The target is a NIPSNAP family containing protein from Nocardioides, or possibly one domain of it. The site combines a beta strand with neighbouring helices and loops, and the binder is a nanobody. All structures and outcomes described here are model predictions, and none comes from an experiment.

Target sequence: MQLRLRTYTLREGREAEFVERWNETLVPLRREVGFEVLGSWFSAATREFVWIVGWPGEGDYDAAEQAYYDSPLRAQVPWDAAEYVEAVDIRAVDDVFTAR

Starting nanobody: QVQLVESGGGSVQAGGSLRLSCVASGDTSKIQNMGWFRQAPGKEREGVAALRTKDGITYYADSVKGRFTVSLDNAKNTVYLQMNSLKPEDTALYYCAATSVIIKNLPSLAAAQYWGQGTQVTVSA

The predicted pose of the binder on its target:
Amino acid sequence: MQLRLRTYTLREGREAEFVERWNETLVPLRREVGFEVLGSWFSAATREFVWIVGWPGEGDYDAAEQAYYDSPLRAQVPWDAAEYVEAVDIRAVDDVFTAR
Amino acid sequence: QVQLVESGGGSVQAGGSLRLSCVASGDTSKIQNMGWFRQAPGKEREGVAALRTKDGITYYADSVKGRFTVSLDNAKNTVYLQMNSLKPEDTALYYCAATSVIIKNLPSLAAAQYWGQGTQVTVSA
């Protein structure tokens, strides 16, 4: 499964609202279009929201991501992540946790 | 509240050059990154080049490095894409994009907030 580690520095004072909207809106939408959401974490000291999303389907992750952002379902989201997010770092990562 | 208008597309023979322009208007003071994406027929939209507006740090897709140059005129709120040594595979609809989010490593569609309508670039063999 192709994974992306996403680290969002959240705007000061907007952290809790973003987490609520991410849980209510973006997680169900990601799952509806075929992504897996593996987890999310928040560092209060750095205001960093960290989450991992995976594509288990056919083809490249970047193709699936493009289709997601081009979809009418994503366009219907009534809020803009840029209102909550100050900075973004997205990296391809591998799952190396073999001792489960 | 940001509008982006591209211009400078057209037809050119392989090996030729074109310069795209994208003028930003509206609430431009919060823009942190501007860049160019492209979409060829039957393919996904892909990032081509991006620029951080405050420090001028640039990023390029591997397929265009050494041939394309992104630049910014802050006084005109205009980002440019100078495309040299054009190839038929550069044929695409080119989009300007902008965001108020600081992108720390690679341009991402997750961060793109505003889009232009696109300008066609056609490179004939």

Numbering is sequential along each chain, without an antibody scheme. In the starting design, CDR3 lies along the target's strand, with binder residues I102, K104 and N105 hydrogen bonding to its backbone. Each mutant is compared with the parent, the best design so far, and all replacements are in the nanobody.

What does I103G do, removing a CDR3 side chain that only grazes the target's V88? The mutant ranks worse than the parent and has no reliable predicted pose. So faint a contact hardly explains this, but glycine may loosen the backbone between two residues that pair with the target's strand.

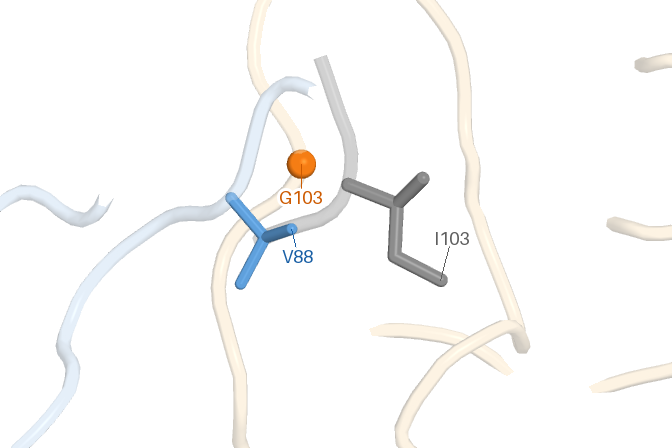
I103G is shown beside target V88, with the old side chain gray, the new residue orange and the target blue. Here and below, any dashes link polar atoms that lie close in one sampled model; the discussion ignores those that don't recur across predictions.

How does CDR3 take S100R, V101D and I102Y together? S100 brushes the target's R11 and A82, V101 rests on its A82, A87 and V88, and I102 lies against its A87 while pairing backbones with E86 and V88. The combination is predicted to weaken binding, and its placement is uncertain. A charged aspartate on a nonpolar patch is a plausible cause, though no replacement is isolated.

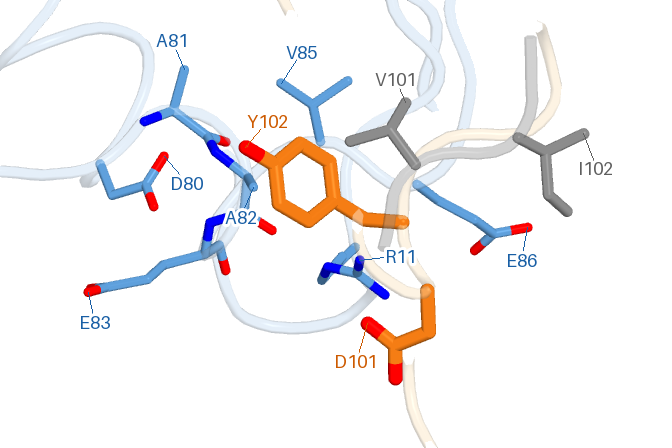
V101D and I102Y are shown with target residues including A82, V85 and E86.

What comes of N105H and Q113L in CDR3? N105 hydrogen bonds to the backbone of target I90, while Q113 hydrogen bonds to target D80 and touches A82. This mutant is inferior by the score, with no dependable interface to inspect. Leucine cannot make glutamine's side-chain hydrogen bond, and histidine may not match asparagine's geometry.

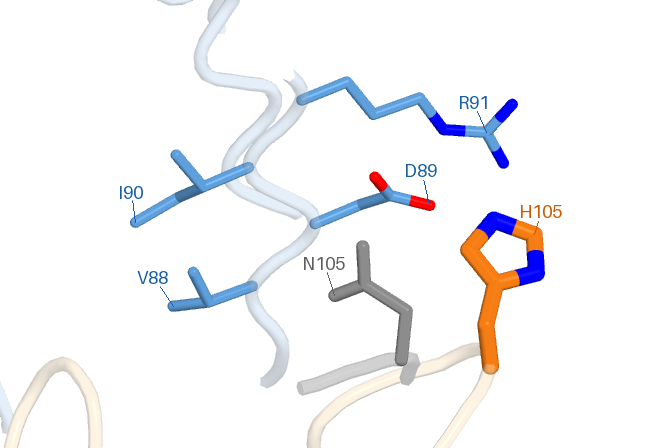
N105H is shown along target residues V88 to R91.

Does I102M alone matter, where isoleucine covers target A87 and pairs with the backbone of E86 and V88? It ranks worse, and the model cannot place it with confidence. Methionine offers the same backbone groups, so the loss may lie in isoleucine's branched shape, which favors an extended strand.

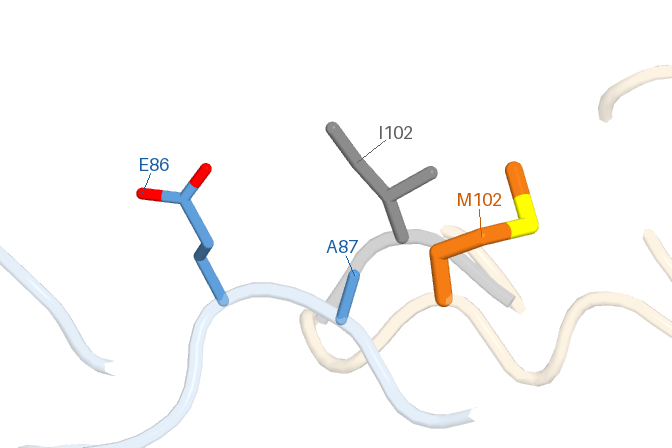
I102M is shown next to target E86 and A87.

What about two aromatic rings, I102W and K104F? Both original residues pair with the target's strand, with I102 lying against its A87 and K104 against its D89. The mutant is expected to be a weaker binder, and its contacts are unresolved. The rings may crowd the pairing, and a positive charge beside the target's aspartate is gone.

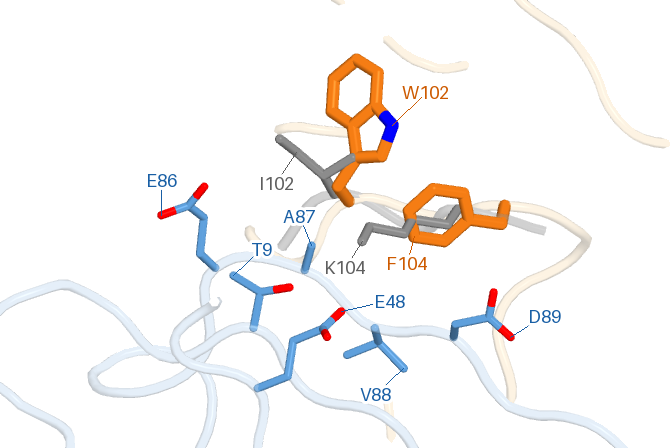
I102W and K104F are shown with target T9, E48 and E86 to D89.

How do S100L and K104R fare? The serine lightly touches target R11 and A82, and the lysine pairs with the backbone of target V88 and rests against D89. The pair is inferior by the score and yields no trustworthy pose. Arginine keeps the charge, so its different shape or the new leucine could be responsible.

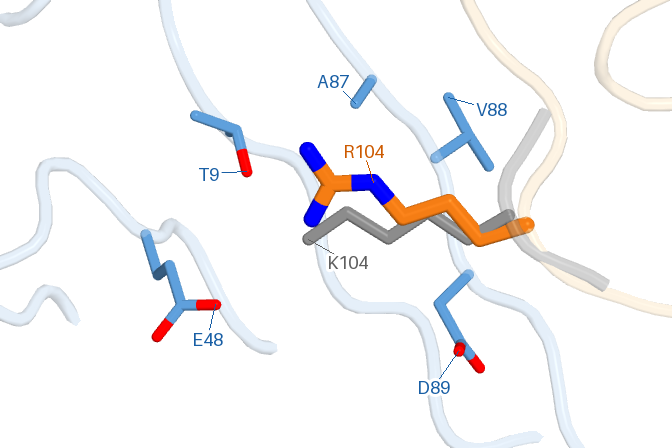
K104R is shown among target T9, E48, A87, V88 and D89.

What happens with I103L and N105I, where I103 skims target V88 and N105 bonds to the backbone of target I90? Binding is predicted to weaken, and no clear arrangement emerges. Isoleucine lacks asparagine's hydrogen-bonding amide, a likely cost that cannot be separated from the effect of the leucine.

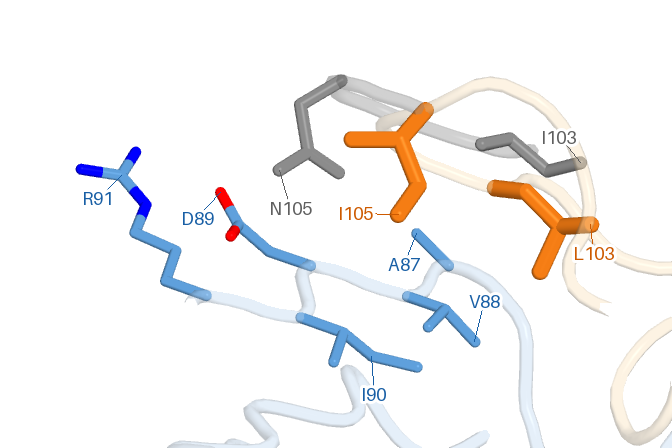
I103L and N105I are shown along target A87 to R91.

Do the modest replacements S100N and I102V make a difference? S100 sits at the fringe of target R11 and A82, and I102 pairs with the target's strand over A87. The mutant ranks worse, with its position in doubt. Valine keeps the branching, so either branching alone is insufficient or the asparagine carries its own cost.

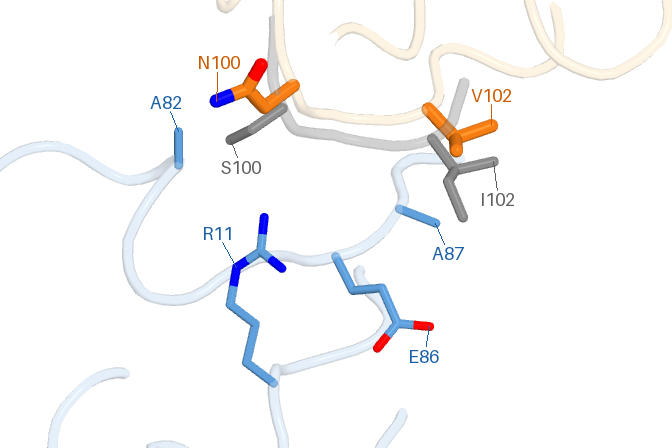
S100N and I102V are shown with target R11, A82, E86 and A87.

What do K104W and N105F bring, in place of residues that bond to the target's backbone at V88 and I90? They give an expected weaker binder, whose interface cannot be reliably drawn. Trading a charge and an amide for large rings probably suits the polar surroundings of target D89 poorly.

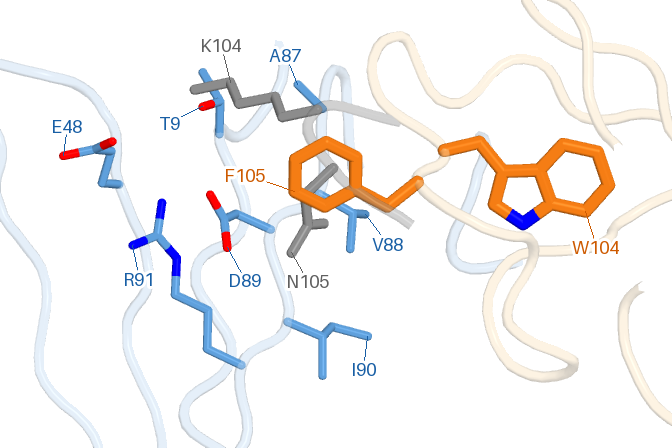
K104W and N105F are shown with target residues including V88, D89, I90 and R91.

How does a spread of CDR3 replacements, I102A, S108R and Q113N, compare? I102 pairs with the target's strand, S108 just reaches its I90, and Q113 meets its D80 and A82. The result is inferior by the score, without a settled pose. Lost packing at 102, added bulk at 108 or shorter reach at 113 could each contribute.

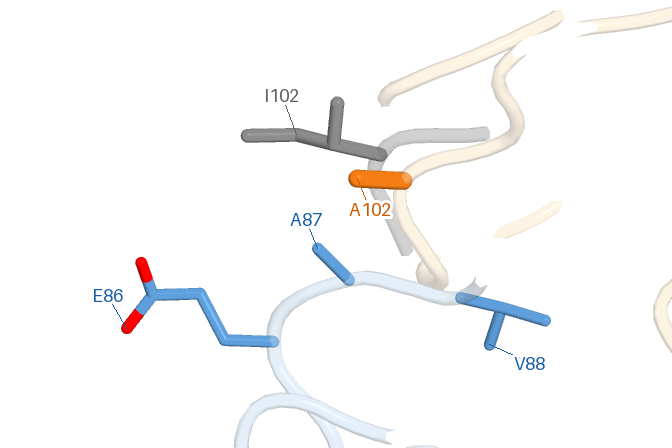
I102A is shown beside target E86, A87 and V88.

What does S100L do by itself, given the serine's faint contact with target R11 and A82? It ranks worse and again leaves the pose uncertain. The leucine could therefore account for the earlier result with K104R. This position may prefer a side chain with a polar end, though the contacts do not show why.

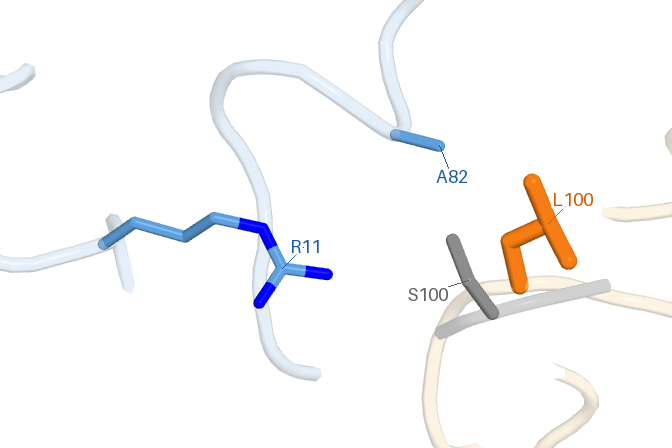
S100L is shown near target R11 and A82.

What follows from I102H and K104I, at the strand-pairing residues that lie against target A87 and D89? They are predicted to weaken binding, and no convincing complex appears, so the starting design remains the parent. A polar ring beside alanine and a hydrocarbon beside aspartate may each be a poorer match.

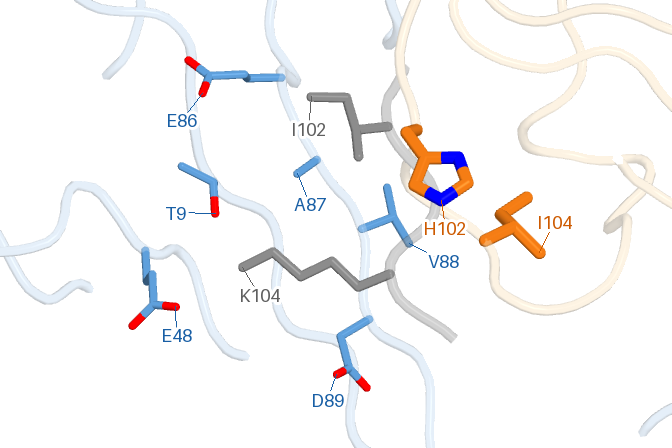
I102H and K104I are shown with target T9, E48 and E86 to D89.

What about K30R in CDR1, K54S in CDR2 and A110R in CDR3? Neither lysine has a consistent target contact, and A110 rests on target Y69. This mutant ranks far better and becomes the parent, carrying all three replacements forward.

R30 and S54 make no steady contact, while R110 lightly touches the target's helix at D62, E65, Q66 and Y69. Elsewhere, binder N105 gains a hydrogen bond to target D89, and binder S108 settles against target V88 and bonds to its backbone. The binder's framework E44 loses contact with target A63, and its L109 with target Q66. Arginine plausibly suits the acidic helix and may shift how CDR3 sits, but no mutant tests it alone.

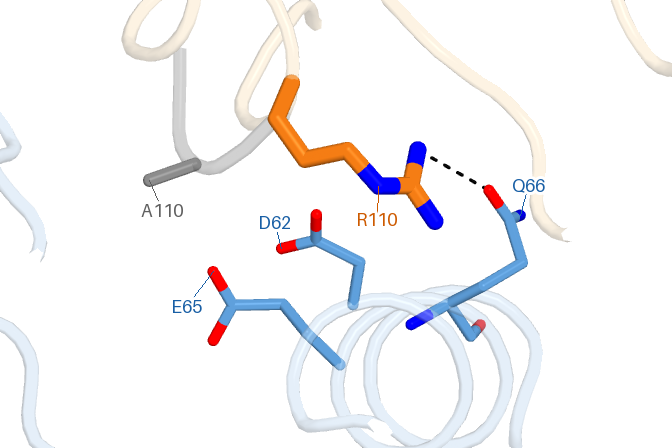
A110R is shown with target D62, E65 and Q66.

How does this parent respond to N105F, when the asparagine hydrogen bonds to both target D89 and the backbone of I90? The mutant is far inferior by the score, has no credible pose and is dropped. Phenylalanine's side chain can make neither bond. Because this replacement stands alone, it is the clearest sign that the position needs a compact polar group.

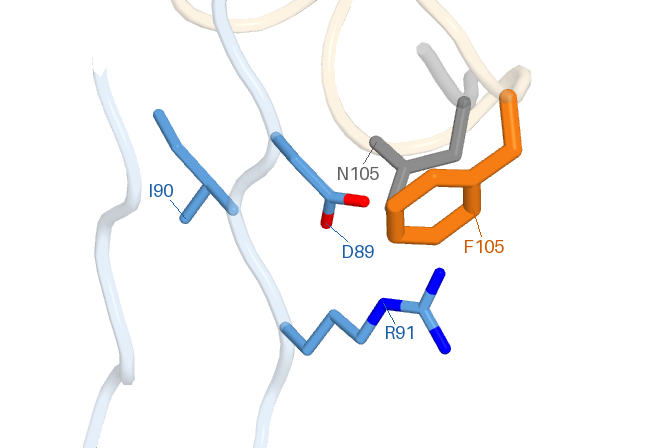
N105F is shown beside target D89, I90 and R91.

What do S100K and V101I change, with the serine grazing target R11 and A82 and the valine seated on target A82, A87 and V88? The mutant is expected to be a stronger binder, and both replacements join the parent.

K100 makes the same faint contacts as serine. I101 keeps valine's partners and adds target V85, although binder Q113 loses its hydrogen bond to target D80. Isoleucine's extra carbon probably fills the nonpolar patch more fully, but the credit cannot be divided. Since lysine is accommodated at 100, size alone is unlikely to explain leucine's result there.

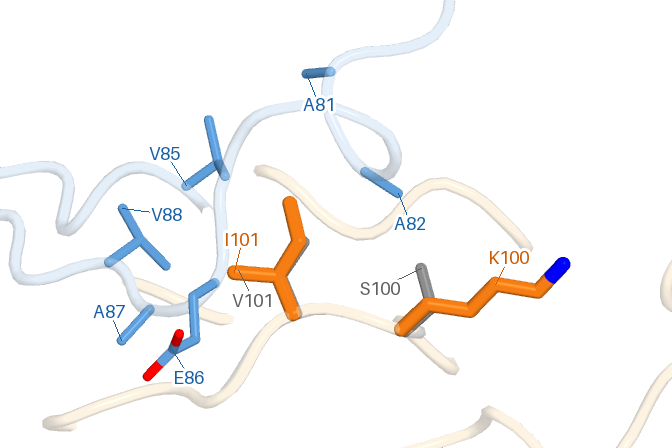
S100K and V101I are shown with target A81, A82 and V85 to V88.

What is the effect of S108A in CDR3, where the serine now rests on target V88 and hydrogen bonds to the backbone of I90? The mutant is superior by the score and becomes the parent.

Alanine gives up the hydroxyl and nestles against both target V88 and I90. Binder N105 gains packing against target D89, and binder E44 no longer sits against the like-charged target D60. A methyl group may suit these nonpolar neighbours well enough to outweigh the lost hydrogen bond, and reduced repulsion may help too.

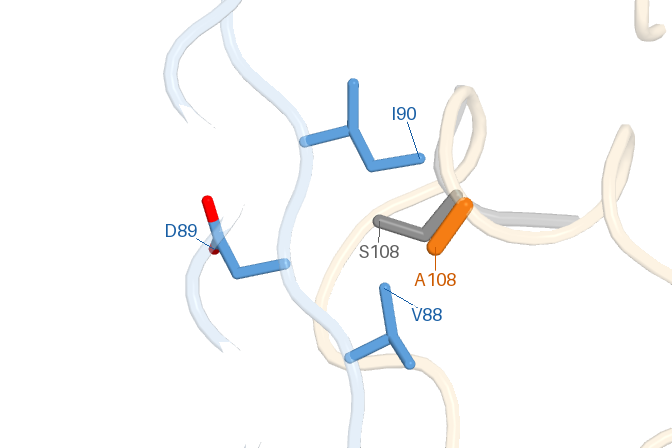
S108A is shown with target V88, D89 and I90.

The best design overall carries K30R, K54S, S100K, V101I, S108A and A110R. It ranks far better than the start, and its interface is predicted with confidence.

Final nanobody: QVQLVESGGGSVQAGGSLRLSCVASGDTSRIQNMGWFRQAPGKEREGVAALRTSDGITYYADSVKGRFTVSLDNAKNTVYLQMNSLKPEDTALYYCAATKIIIKNLPALRAAQYWGQGTQVTVSA

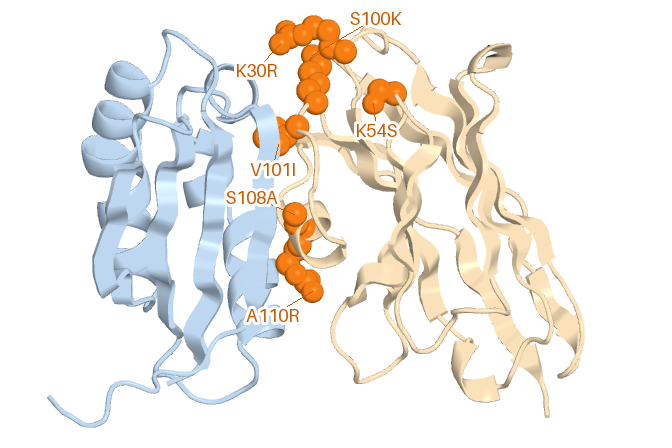
The final complex is shown with the target pale blue, the binder pale orange and the side chains that differ from the start as orange spheres.

The predictions favor a binder whose CDR3 pairs with the target's strand from E86 to I90. Binder I102 and K104 supply the backbone pairing, and N105 adds a compact amide that bonds to the backbone of target I90. Nonpolar side chains flank this core: isoleucine at 101 covers the target's A81, A82, V85, A87 and V88, and a small alanine at 108 fits against its V88 and I90.

At the helix, the predictions appear to favor a long, positive side chain at 110. In the final model, R110 forms a salt bridge with target D62 and a hydrogen bond with Q66, while binder A111 rests on target Y69. The separate value of binder R30, S54 and K100 is unknown, and R30 ends up near the like-charged target R11.

The clearest things to avoid, each tested alone, are leucine at 100, methionine at 102, glycine at 103 and especially phenylalanine at 105. With less certainty, the combined mutants also argue against an acidic residue at 101 and bulky aromatic rings at 102 or 104.